# Fitting a nanobody to a Rhizobium ArsR family regulator

This site on an ArsR family transcriptional regulator from Rhizobium poses a problem of mixed chemistry. Its helices present nonpolar side chains beside polar and charged ones, and an adjoining turn exposes backbone. A binder has to cover the greasy surface while satisfying the polar groups it takes out of water. All structures and binding outcomes here are computed, not measured.

Target sequence: MPDQATVDRFRVHDAAHYLRNMSHQTRLRIVCVLAGGERSVGELQDALDMPQAAVSQQLAKLRSGGIVTERRTGRQVYYRVIHSETIDLLQMLSGMFPAGDRGRS

Starting nanobody: QVQLVESGGALVQPGGSLRLSCAASGFTDGILIARWYRQAPGKEREWVAGMVDFIDFTSYEDSVKGRFTISRDDARNTVYLQMNSLKPEDTAVYYCNVAEGREYWGQGTQVTVSS

Numbering runs sequentially along each chain, without an antibody scheme. Residues belong to the binder unless labelled as the target's. Each variant is made from, and compared with, the best design so far, called the incumbent.

## V52S/I55L/R102P

In CDR2, V52 rests on target A35 and I55 on target C32 and V33, while R102 in CDR3 grazes target S84. The edits bring a large predicted loss, with no reliable pose. A polar serine and a differently branched leucine may spoil the nonpolar fit, and proline may distort CDR3.

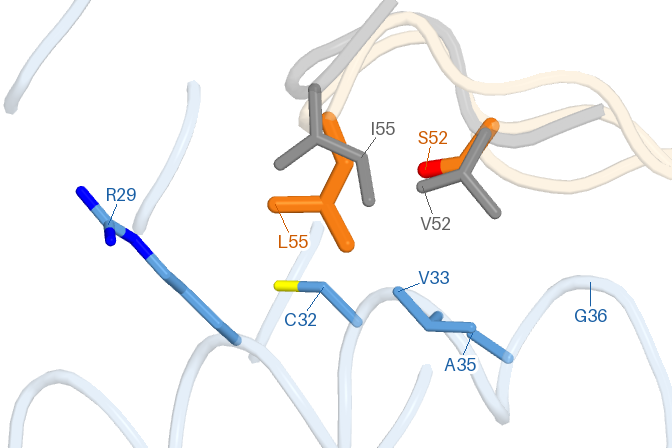
V52S and I55L overlaid on the incumbent's pose near target C32, V33 and A35, with old side chains gray, new ones orange and target residues blue. In every panel, a dashed line is a polar contact in that particular model; only those that persist from model to model count as bonds in the text.

## V52T

This edit swaps one methyl of V52, the neighbour of target A35, for a hydroxyl. The variant is a far poorer predicted binder and cannot be placed with confidence. Since threonine nearly matches valine in shape, polarity is the likely problem.

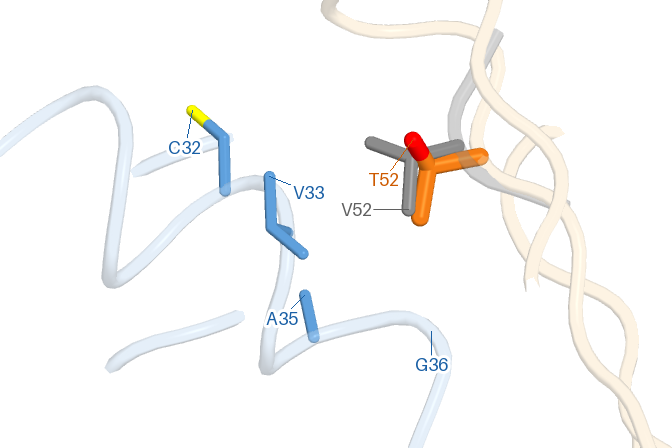
V52T beside target C32, V33, A35 and G36.

## L32G

Glycine removes the CDR1 side chain that lies against target Q91. The predicted effect is negative, and the pose becomes uncertain. Lost packing and a floppier loop could both contribute.

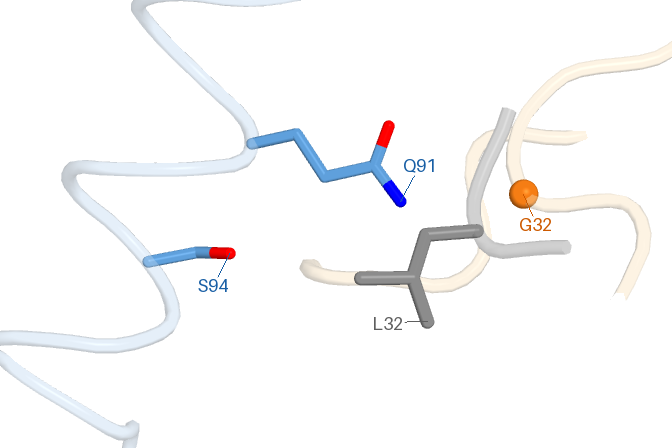
L32G with target Q91 and S94.

## F57Y

F57 in CDR2 covers target V33 and A47, and the edit adds a hydroxyl to its ring. The result is a large predicted gain, and this variant becomes the incumbent. Y57 keeps both contacts and reaches target R39, which also packs against S59 and gains a hydrogen bond to the Y60 backbone. Tyrosine probably suits this boundary because its ring covers nonpolar surface while its tip tolerates polar surroundings.

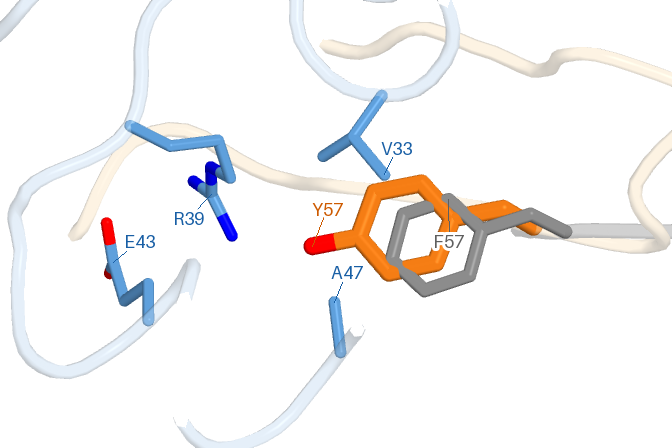
F57Y among target V33, R39, E43 and A47.

## F54Y/Y57F/R102N

F54 in CDR2 sits against target C32, L90, Q91 and S94. Y57 meets target V33, R39 and A47, and R102 brushes target S84 and D88. The predicted loss is large, leaving no dependable pose. Undoing the favorable tyrosine at 57 plausibly explains part of it, but the other edits cannot be judged separately.

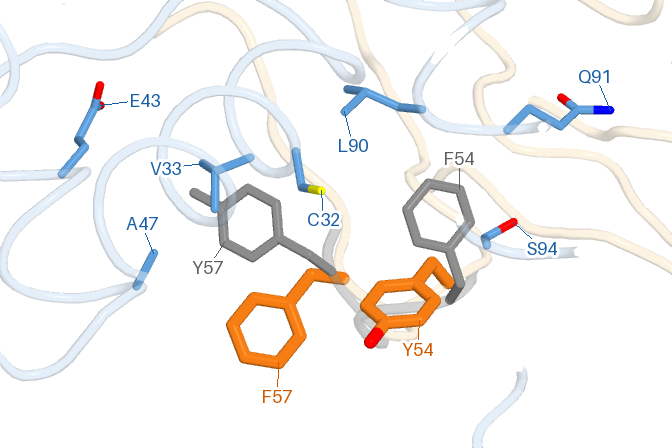
F54Y and Y57F overlaid on the incumbent's pose near target C32, V33, A47, L90 and S94.

## A34V/Y57L

A34 in CDR1 has no consistent target contact, whereas Y57 lies against target V33, R39 and A47. This pair makes a much poorer predicted binder, with its placement unresolved. Leucine may fail to replace the flat ring, or valine may crowd the nanobody's own structure.

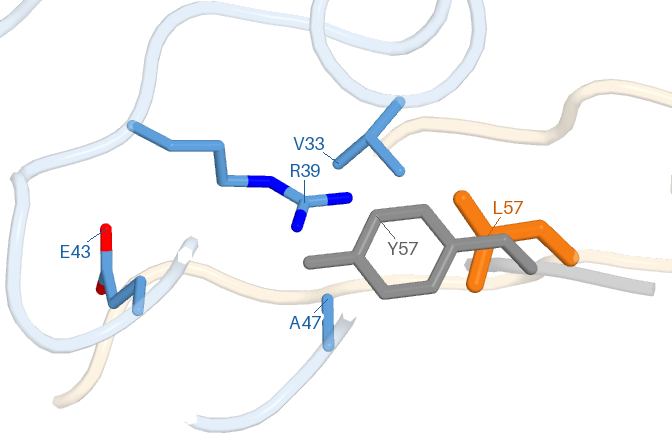
Y57L with target V33, R39, E43 and A47.

## F54R/G101L/R102Y

F54 covers the patch around target C32 and L90. In CDR3, G101 lightly touches target D88, and R102 skims target S84 and D88. The predicted effect is strongly negative, and no trustworthy complex emerges. Possible causes include a charge on largely nonpolar surface and added bulk where glycine lets the loop turn.

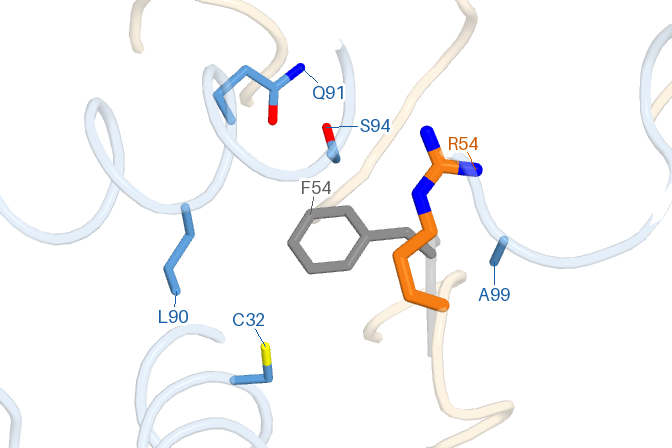
F54R facing target C32, L90, Q91 and S94.

## F54M/A99N

F54 contacts target C32, L90, Q91 and S94, while A99 in CDR3 touches target I87. The edits yield a predicted gain, and both pass into the incumbent.

M54 gives up target C32 but holds the other contacts. N99 keeps target I87, packs against and hydrogen bonds to target D88, and bonds through its backbone to target Q91. Elsewhere, V52 picks up target C32, and the R102 backbone bonds to target D88. The new polar network is an attractive explanation, although neither edit is isolated here.

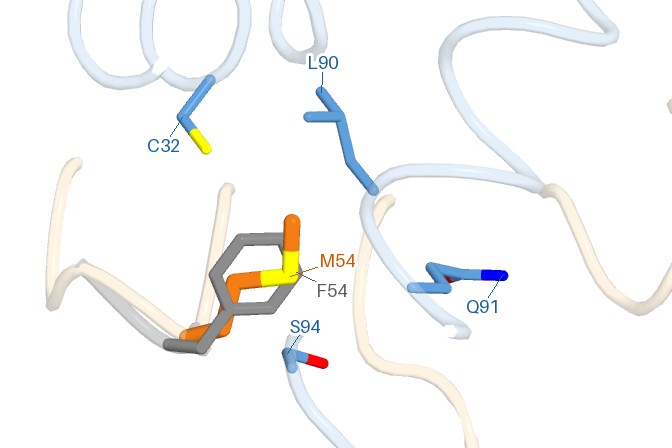
F54M beside target C32, L90, Q91 and S94.

## R35E/D53E/Y57I

R35 in CDR1 hydrogen bonds to the backbone of target A35 and leans on target G36. D53 has no regular partner on the target, and Y57 covers target V33 and A47. A large predicted loss follows, without a credible pose. Glutamate cannot donate arginine's hydrogen bond and isoleucine lacks a ring, so either could be responsible.

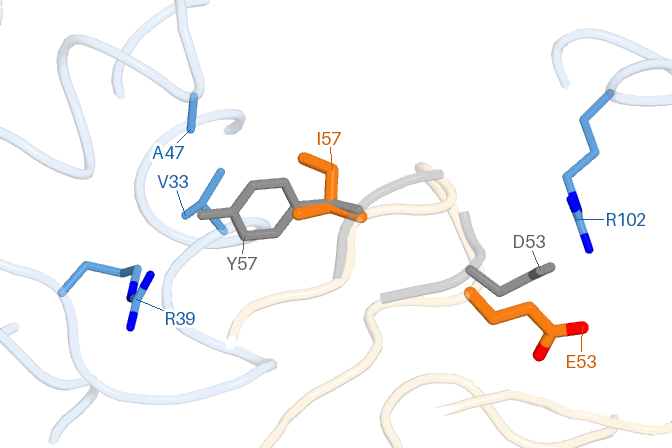
Y57I and D53E overlaid on the incumbent's pose near target V33, R39 and A47.

## I33V/S59R

I33 in CDR1 bridges target A35, I87 and Q91, and S59 in CDR2 adjoins target R39. The variant is a far poorer predicted binder, and its orientation is unclear. Valine may be too short for the bridge, while the new arginine may repel target R39.

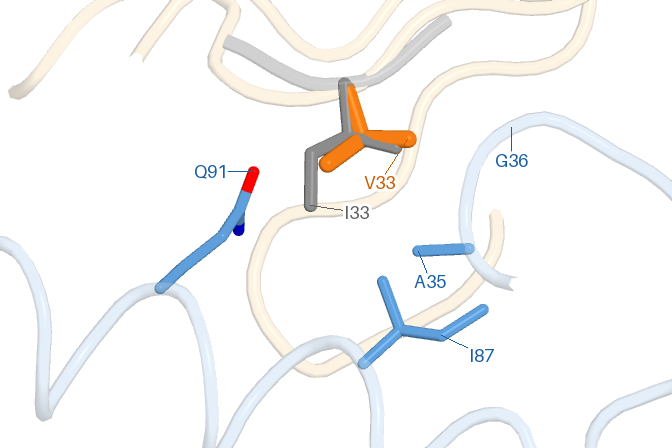
I33V overlaid on the incumbent's pose among target A35, G36, I87 and Q91.

## D29S/M51D/M54V

D29 in CDR1 makes no lasting target contact, M51 in CDR2 just reaches target G36, and M54 lies on target L90, Q91 and S94. The predicted effect is positive, and all three edits are carried forward. Neither S29 nor D51 steadily touches the target, V54 retains only target S94, and V52 loses target A35. These contacts do not explain the gain.

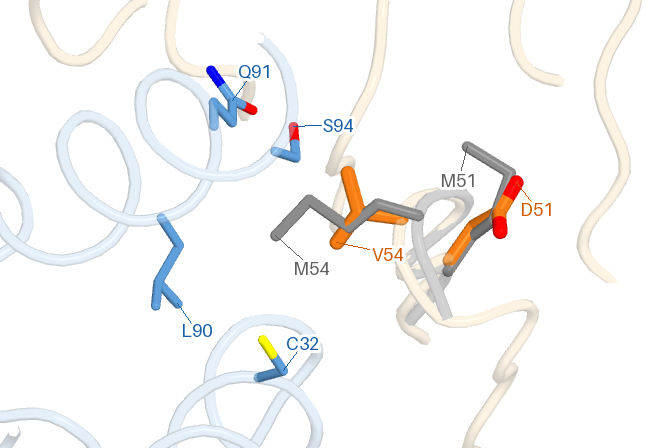
M54V and M51D with target C32, L90, Q91 and S94.

## R35L/I55L

R35 engages the backbone at target A35 and G36, and I55 rests on target C32 and V33. Placing leucine at both gives a large predicted loss and no convincing pose. Leucine cannot supply the side-chain hydrogen bond at 35, and its branching may fit poorly at 55. Their shares of the loss are unknown.

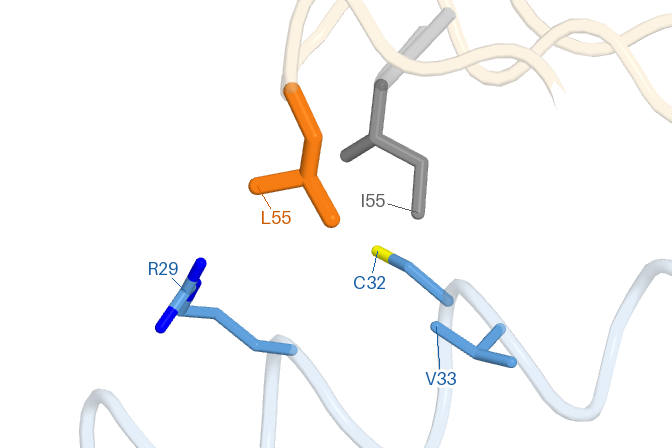
I55L near target R29, C32 and V33.

## V54M

This edit restores methionine where valine touches only target S94. The predicted effect is about neutral, so the incumbent keeps valine. M54 regains target L90 without evident benefit. By inference, the gain from D29S/M51D/M54V owes more to D29S, M51D or both, perhaps through loop shape.

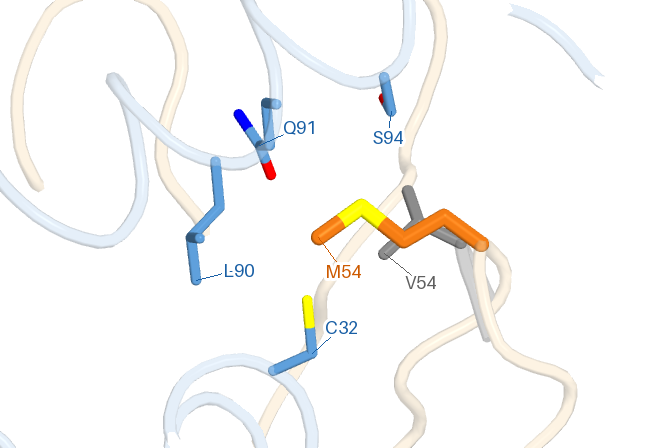
V54M alongside target C32, L90, Q91 and S94.

## L32W

Tryptophan replaces the leucine resting on target Q91. The variant is a much poorer predicted binder. W32 spreads over target I87, L90, Q91 and S94 and hydrogen bonds to that serine, while framework D62 gains a bond to target Y78. However, I33 loses its packing on target I87 and Q91 and its backbone bond to the latter. The large ring seems to displace a more valuable neighbour, so added contacts need not improve an interface.

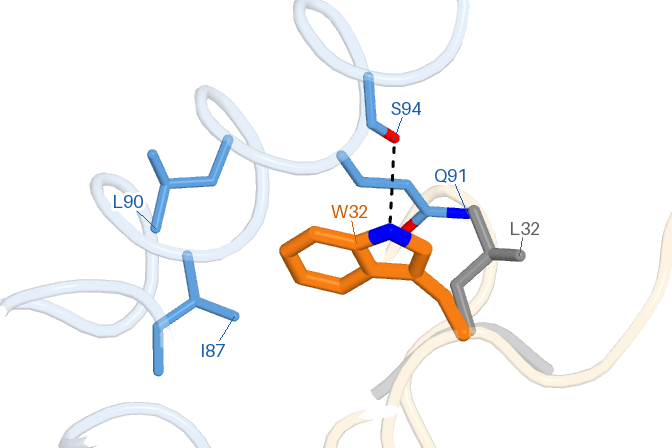
L32W against target I87, L90, Q91 and S94.

## Y57N

A small amide takes the place of the ring covering target V33 and A47. The predicted effect is strongly negative, with no well-defined complex. Polarity alone apparently cannot stand in for tyrosine's broad nonpolar face.

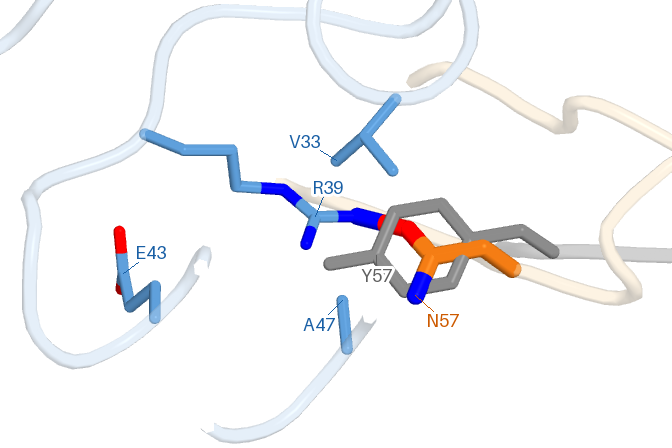
Y57N near target V33, R39, E43 and A47.

## N99R

In the incumbent, N99 hydrogen bonds to target S84 and D88, packs against target I87 and D88, and bonds through its backbone to target Q91. Arginine causes a large predicted loss and leaves the pose in doubt. Although its charge complements target D88, it is probably too long for this close network.

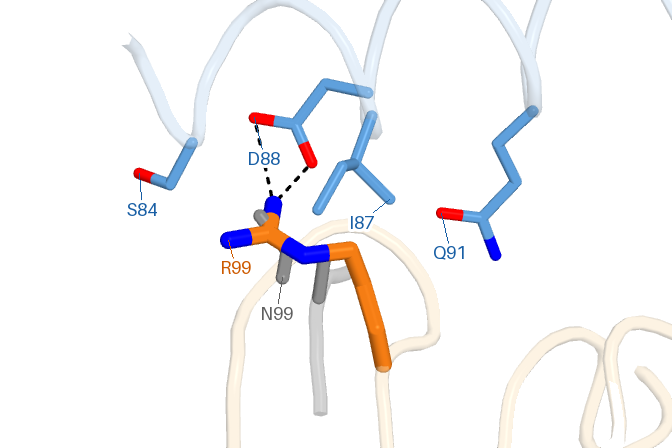
N99R among target S84, I87, D88 and Q91.

## N99L

Leucine is near asparagine in size but lacks the amide that bonds to target S84 and D88. The predicted loss is large, and no reliable placement results. Taken with N99R, this suggests that the position needs both compactness and hydrogen bonding.

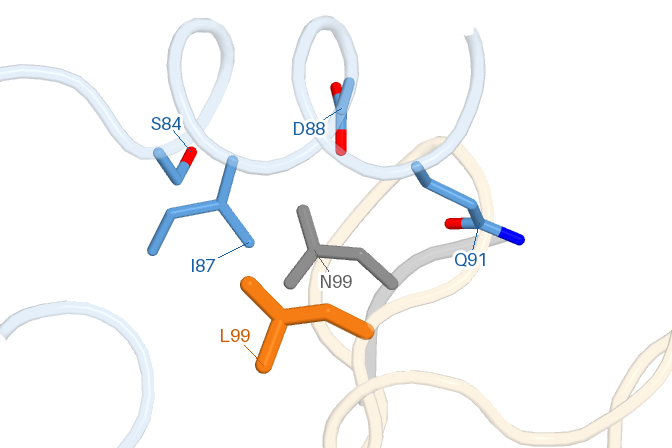
N99L with target S84, I87, D88 and Q91.

## The resulting design

The best design overall carries D29S/M51D/F54V/F57Y/A99N. It is a far better predicted binder than the start, with a confidently modelled interface.

Final nanobody: QVQLVESGGALVQPGGSLRLSCAASGFTSGILIARWYRQAPGKEREWVAGDVDVIDYTSYEDSVKGRFTISRDDARNTVYLQMNSLKPEDTAVYYCNVNEGREYWGQGTQVTVSS

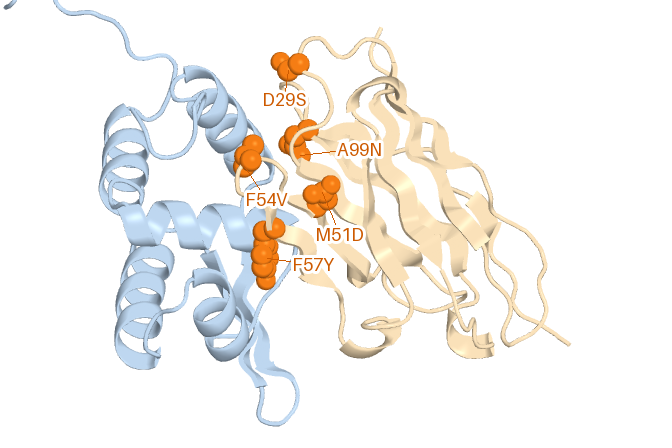
The whole final complex, with the target pale blue, the binder pale orange and side chains that differ from the start as orange spheres.

## What this target wants from a binder

The predictions favor an aromatic ring at 57, preferably tyrosine, over target V33 and A47, and a compact hydrogen-bonding asparagine at 99 beside target S84 and D88. They also favor nonpolar valine at 52 and medium-sized leucine at 32, which leaves I33 room to reach target I87 and Q91. Position 54 accepts valine or methionine about equally.

The modelled interface also rests on R35 and framework W47 bonding to the backbone of target A35 and G36 respectively, I55 covering target C32 and V33, and S59 and the Y60 backbone meeting target R39. Keeping these and I33 is prudent, though none is edited alone.

The changes to avoid are added polarity at 52, loss of the ring at 57, glycine or a bulky ring at 32, and a long charged or bulky greasy side chain at 99.